User: How can a nanobody grip a mostly nonpolar patch of helix and strand, where small alanines and glycines lie among bulkier groups and an arginine? The target is a GNAT acetyltransferase domain-containing protein from Actinoplanes.

Target: MAGADWTPDLSLEVHVAFQLRIVTDPPADLIRLGAVHEGELVGYVDLHGHEPRRRELGYVIGDSHRWGRGYGGAAARAGLAYGFGVLGLTEIWAEALTGNTASVRILQGLGMTEIDHGAPGPYRRFTISVGS

Starting nanobody: QVQLQESGGGLVQPGGSLRLSCAASGDVSSIDAQGWYRQSPGKQRELVATILFFGLIHHVYSVKGRFTISRENAKNAWYLQMNSLKPEDTGVYYCHALGRTIQMSWGQGTQVTVSS

Model: It has to match the contours while accommodating that charge. Initially, binder L52, F53 and F54 in CDR2 cover the helix bearing target A78, A81 and Y82, CDR3 meets target F84 and V130, and CDR1's D32 pairs with target R77. Numbering is sequential along each chain, not by an antibody scheme. All structures and binding effects here are computed predictions, not experimental findings.

User: What would you expect I57T/Q103R/M104L to do to binding?

Model: Probably strengthen it, so this becomes the incumbent, the design that later trials build on. In CDR3, L104 rests against target V130 as methionine did, while R103 loses glutamine's faint touch on target G131. Position 57 in CDR2 makes no lasting contact either way. Binder T50 gains a hydrogen bond to the target's G85 backbone, which may help, but no single replacement can take the credit.

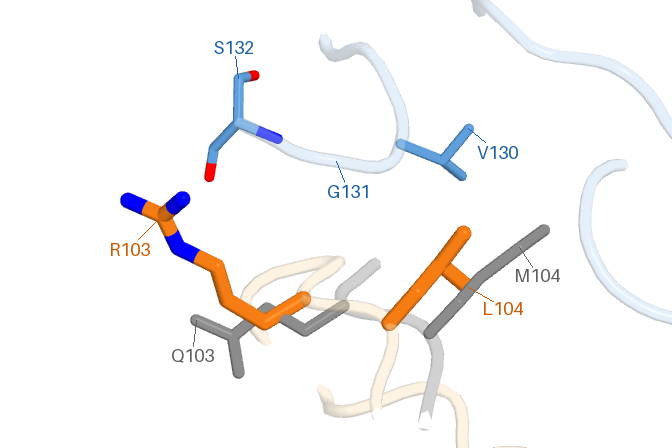
M104L and Q103R near target V130, G131 and S132, with old side chains gray, new ones orange and target residues blue. Each close-up shows one of several predicted models, with close polar atoms joined by dashes; a bond that most other predictions lack is treated as absent in the text.

User: What does D32S do?

Model: It greatly weakens predicted binding. The aspartate lies against target R77 and forms a salt bridge with it; with serine, no reliable pose emerges. A short, neutral side chain cannot balance arginine's charge, which suggests that this pair anchors the interface.

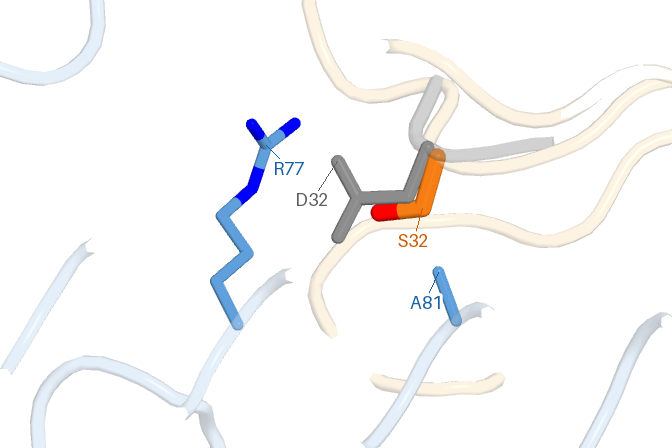
D32S beside target R77 and A81.

User: Does I31L/F54Y/L98Y bind more tightly or more loosely than the incumbent?

Model: More tightly, by prediction, and all three are carried forward. In CDR3, L98 reaches only target F84, whereas the broader Y98 also covers A81 and V130. The pose shifts: binder I102 loses its packing, while R103 meets target I128 and hydrogen-bonds to the G111 backbone. Binder Y54 keeps target A78 but loses F18, and position 31 in CDR1 stops grazing R77. Y98 is a plausible source of the gain, though this trial cannot isolate it.

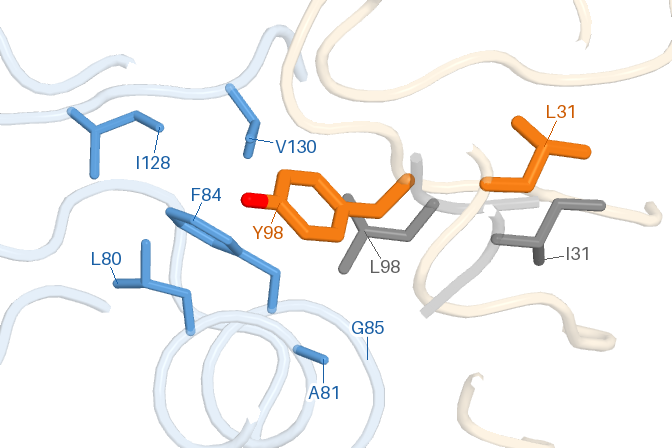
L98Y and I31L, with target A81, F84 and V130.

User: What would you expect from L56I?

Model: Probably much weaker binding. Neither side chain at this CDR2 position holds a steady contact in these models, so contacts do not explain the loss. Isoleucine's branching next to the backbone might disturb the loop.

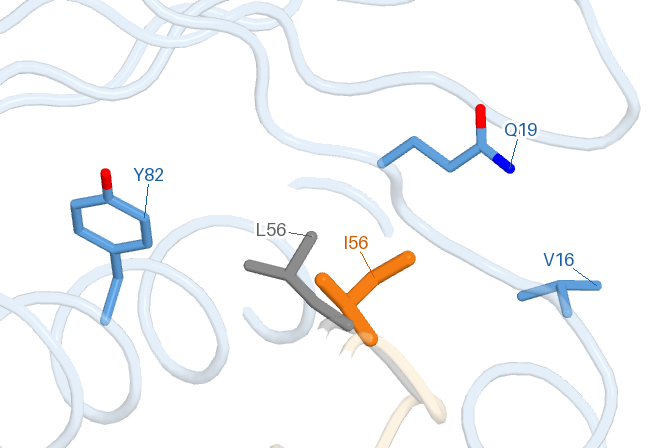
L56I near target V16, Q19 and Y82.

User: What does T50F/Y98D/L104F do?

Model: It sharply weakens predicted binding, leaving no credible pose. In the incumbent, T50 hydrogen-bonds to target G85, which phenylalanine's side chain cannot do. D98 would put a charge on the nonpolar patch tyrosine covers, and F104 adds bulk by target V130. Any of these could be responsible.

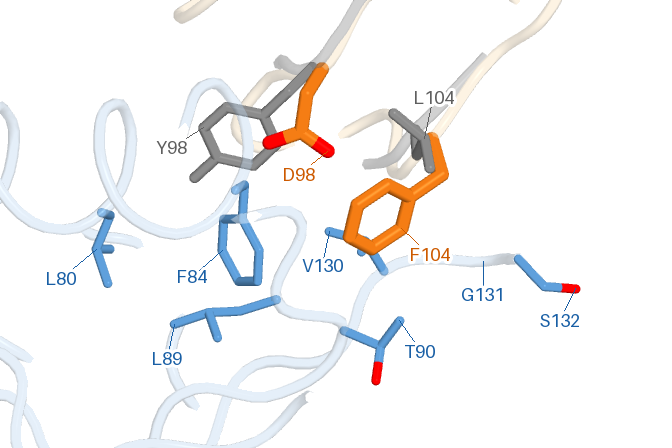
Y98D and L104F laid onto the earlier pose, near target L80, F84 and V130.

User: Is A33R/Y54W/H96Y tighter or looser?

Model: Far looser in the model, and differently docked. CDR1's A33 originally just brushes target A81 and G85; R33 instead forms salt bridges with target E56 and E95. W54 leaves target A78 for P27, L30 and H48, while CDR3 position 96 stays out of contact. The larger side chains may not fit the original site, and the new contacts do not compensate.

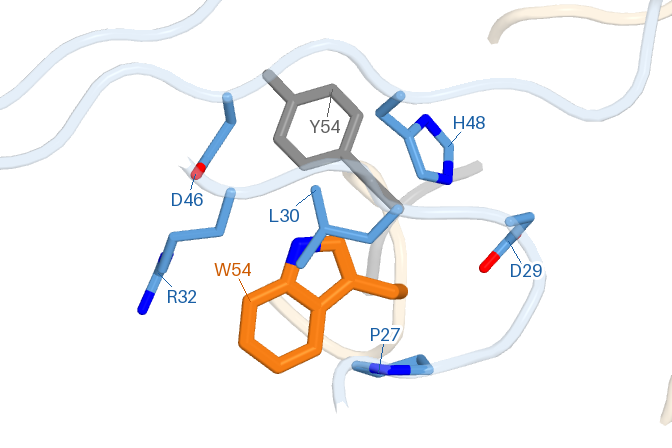
Y54W with the old binder laid onto the new pose, near target P27, L30 and H48.

User: What would you expect T50R/Y54R/L104F to do?

Model: Probably weaken binding severely; no dependable pose is found. Long, charged arginines replace the threonine against target G85 and the ring against A78, and position 104 again grows beside V130. Burying unpaired charges is costly, a possible but unisolated cause.

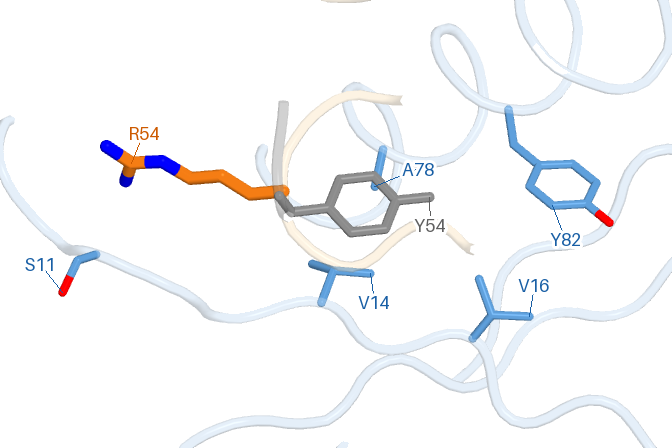
Y54R laid onto the earlier pose, near target V16, A78 and Y82.

User: What does D32E/H58W/Y98F do?

Model: Predicted binding falls steeply, with no trustworthy pose. E32 keeps the charge facing target R77 but lengthens its reach, W58 enlarges a CDR2 residue resting on target V86, and F98 drops the hydroxyl. Two of these look conservative, yet the combination fails, and the blame cannot be divided.

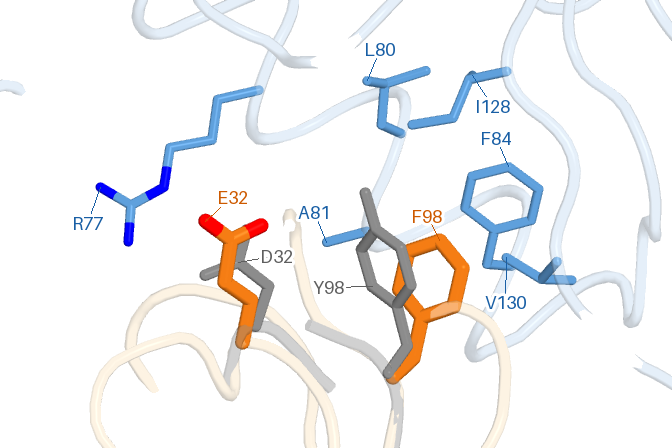
Y98F and D32E laid onto the earlier pose, with target R77, F84 and V130.

User: Does D32Y/Y54D/L104I bind more tightly or more loosely?

Model: Much more loosely, the model predicts, and it finds no convincing placement. Y32 removes target R77's salt-bridge partner, D54 brings charge to nonpolar A78, and I104 reshapes the contact with V130. Given D32S, losing the aspartate may be enough.

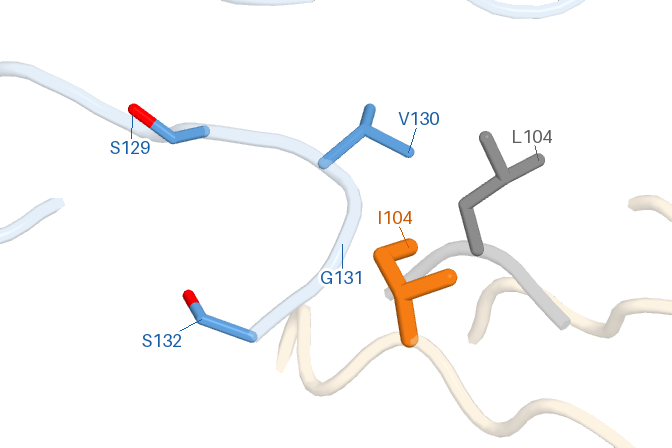
L104I beside target S129, V130 and G131.

User: What would you expect from T50Y?

Model: Probably a large loss, again without a reliable pose. Threonine sits against target G85 and bonds to its backbone. Glycine allows a close approach, and a large side chain likely obstructs it, even one with a hydroxyl. That also fits the phenylalanine and arginine variants here.

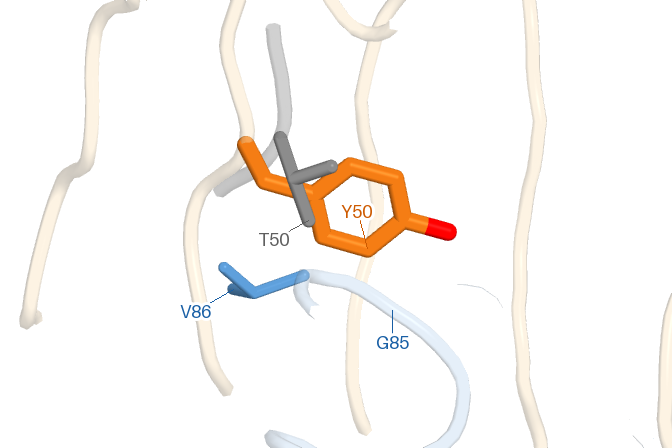
T50Y beside target G85 and V86.

User: What does D32E/Y54P/Y98N do?

Model: It weakens modelled binding drastically, and no clear pose remains. The rings covering target A78 and F84 both go, proline constrains CDR2, and the acid facing R77 lengthens. Glutamate now appears in two failed combinations, but is never tested alone.

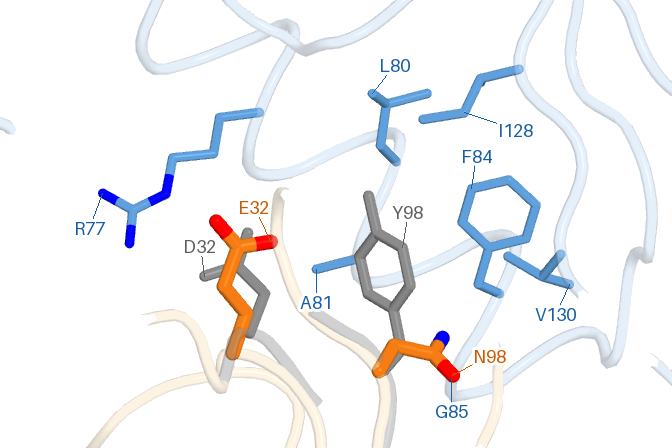
Y98N and D32E laid onto the earlier pose, with target R77, A81 and F84.

User: Is Y54F tighter or looser?

Model: Tighter, by prediction, and it becomes the incumbent. Tyrosine contacts only target A78; phenylalanine also reaches L20, and binder Y98 picks up target L80. The nonpolar spot seems to prefer a ring without a hydroxyl. This reversal also suggests that the earlier triple improved despite F54Y.

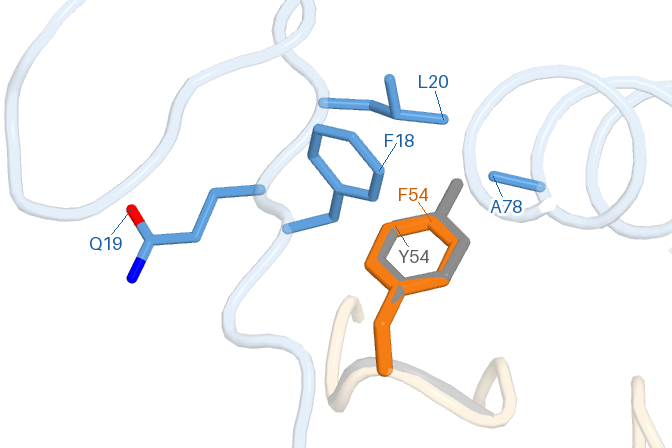
Y54F with the old binder laid onto the new pose, near target F18, L20 and A78.

User: What would you expect A33T/F53L/R103I to do?

Model: Probably weaken binding greatly, with no believable pose. T33 adds bulk near target A81 and G85, L53 gives up the ring spanning R77, A78 and A81, and I103 cannot make arginine's side-chain hydrogen bonds near G111. Their separate costs are unknown.

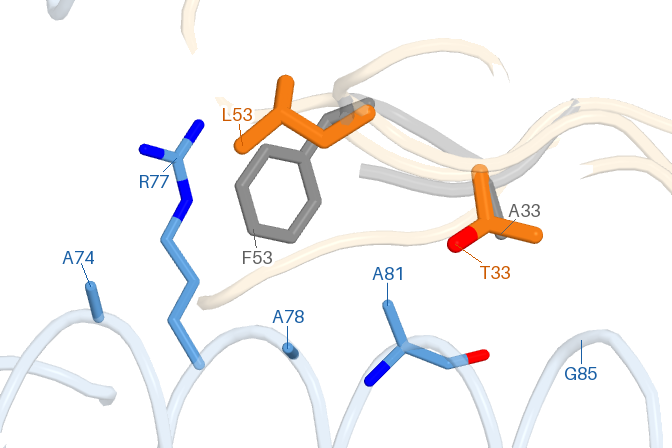
F53L and A33T laid onto the earlier pose, near target R77, A78, A81 and G85.

User: What does F53Y/Y98L/R103E do?

Model: Nothing notable; predicted binding holds steady, and the incumbent stays. Y53 keeps phenylalanine's contacts and adds a hydrogen bond to the target's A78 backbone. L98 retains only target F84 and E103 disengages, but binder I102 returns to target F84, I128 and V130. Gains and losses may cancel.

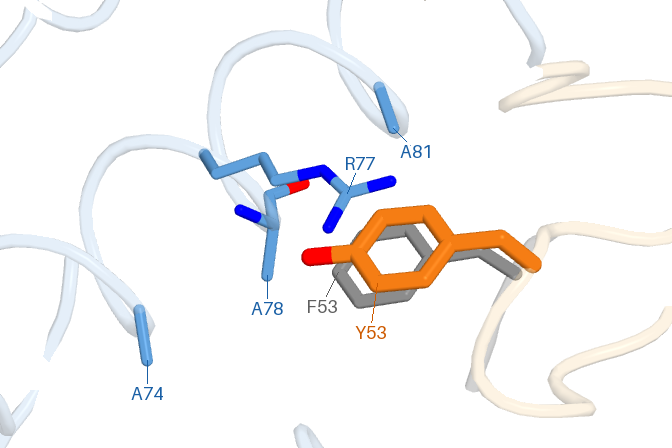
F53Y against target A74, R77, A78 and A81.

User: Is Y98L alone tighter or looser than the incumbent?

Model: Looser, according to the model, so tyrosine stays. Its ring spans target L80, A81, F84 and V130, whereas leucine merely skims F84 and G85. The pose shifts and binder I102 packs again, but R100 loses target L110, and R103 loses G111 and I128. This supports a real role for Y98 in the modelled fit, and hints that F53Y, R103E or both offset its loss in the preceding trial.

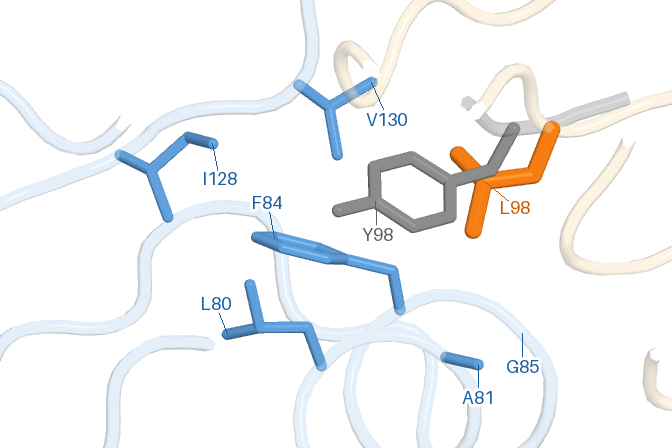
Y98L near target L80, A81, F84 and V130.

User: What would you expect from A33Q/F54S/H58Y?

Model: Probably far weaker binding, with no settled pose. Serine cannot cover target L20 and A78 as phenylalanine does, while Q33 and Y58 add bulk near G85 and V86. Lost packing and crowding are both plausible.

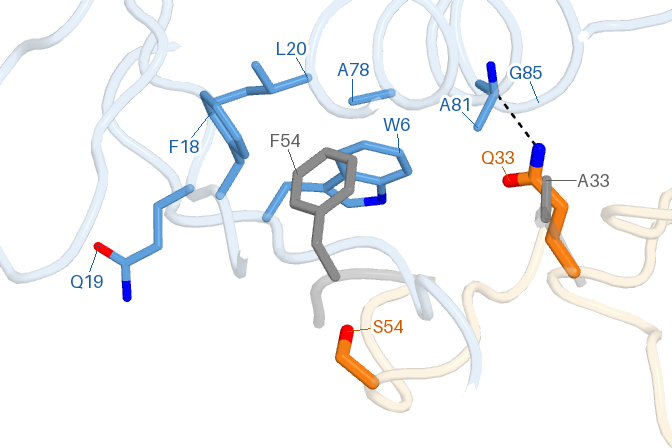
A33Q and F54S, with target L20, A78, A81 and G85.

User: Which design comes out best, and what does this target want?

Model: The best carries I31L/I57T/L98Y/Q103R/M104L, with F54 restored. It is predicted to bind far better than the start, though its modelled interface is only moderately certain.

Final nanobody: QVQLQESGGGLVQPGGSLRLSCAASGDVSSLDAQGWYRQSPGKQRELVATILFFGLTHHVYSVKGRFTISRENAKNAWYLQMNSLKPEDTGVYYCHAYGRTIRLSWGQGTQVTVSS

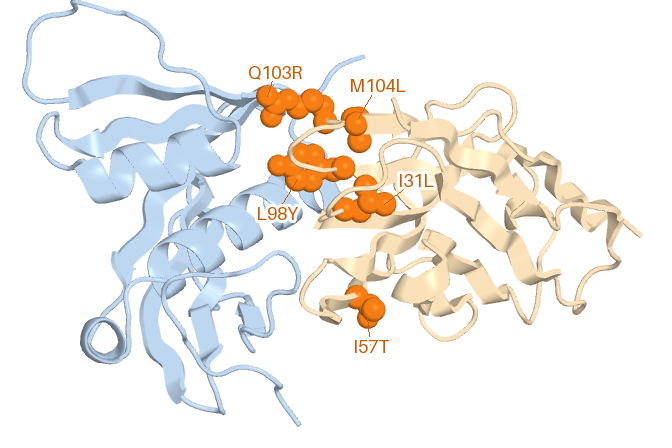
The final complex, with the target pale blue, the binder pale orange and side chains that differ from the start as orange spheres.

The predictions favor aspartate at binder position 32 for target R77, a small threonine at 50 for the G85 backbone, phenylalanine at 54 for L20 and A78, and tyrosine at 98 across L80, A81, F84 and V130. Single replacements support each choice. On less direct evidence, they favor an aromatic ring at binder 53, with L52 and H58 covering target V86, and R103 and L104 along the strand around I128 and V130.

They disfavor removing the charge at binder 32, enlarging 50, adding a hydroxyl to the ring at 54, or swapping L56 for isoleucine despite its lack of steady contact. Larger residues at 33 and 58, and charges at 54 and 98, are also suspect, though they appear only in combinations.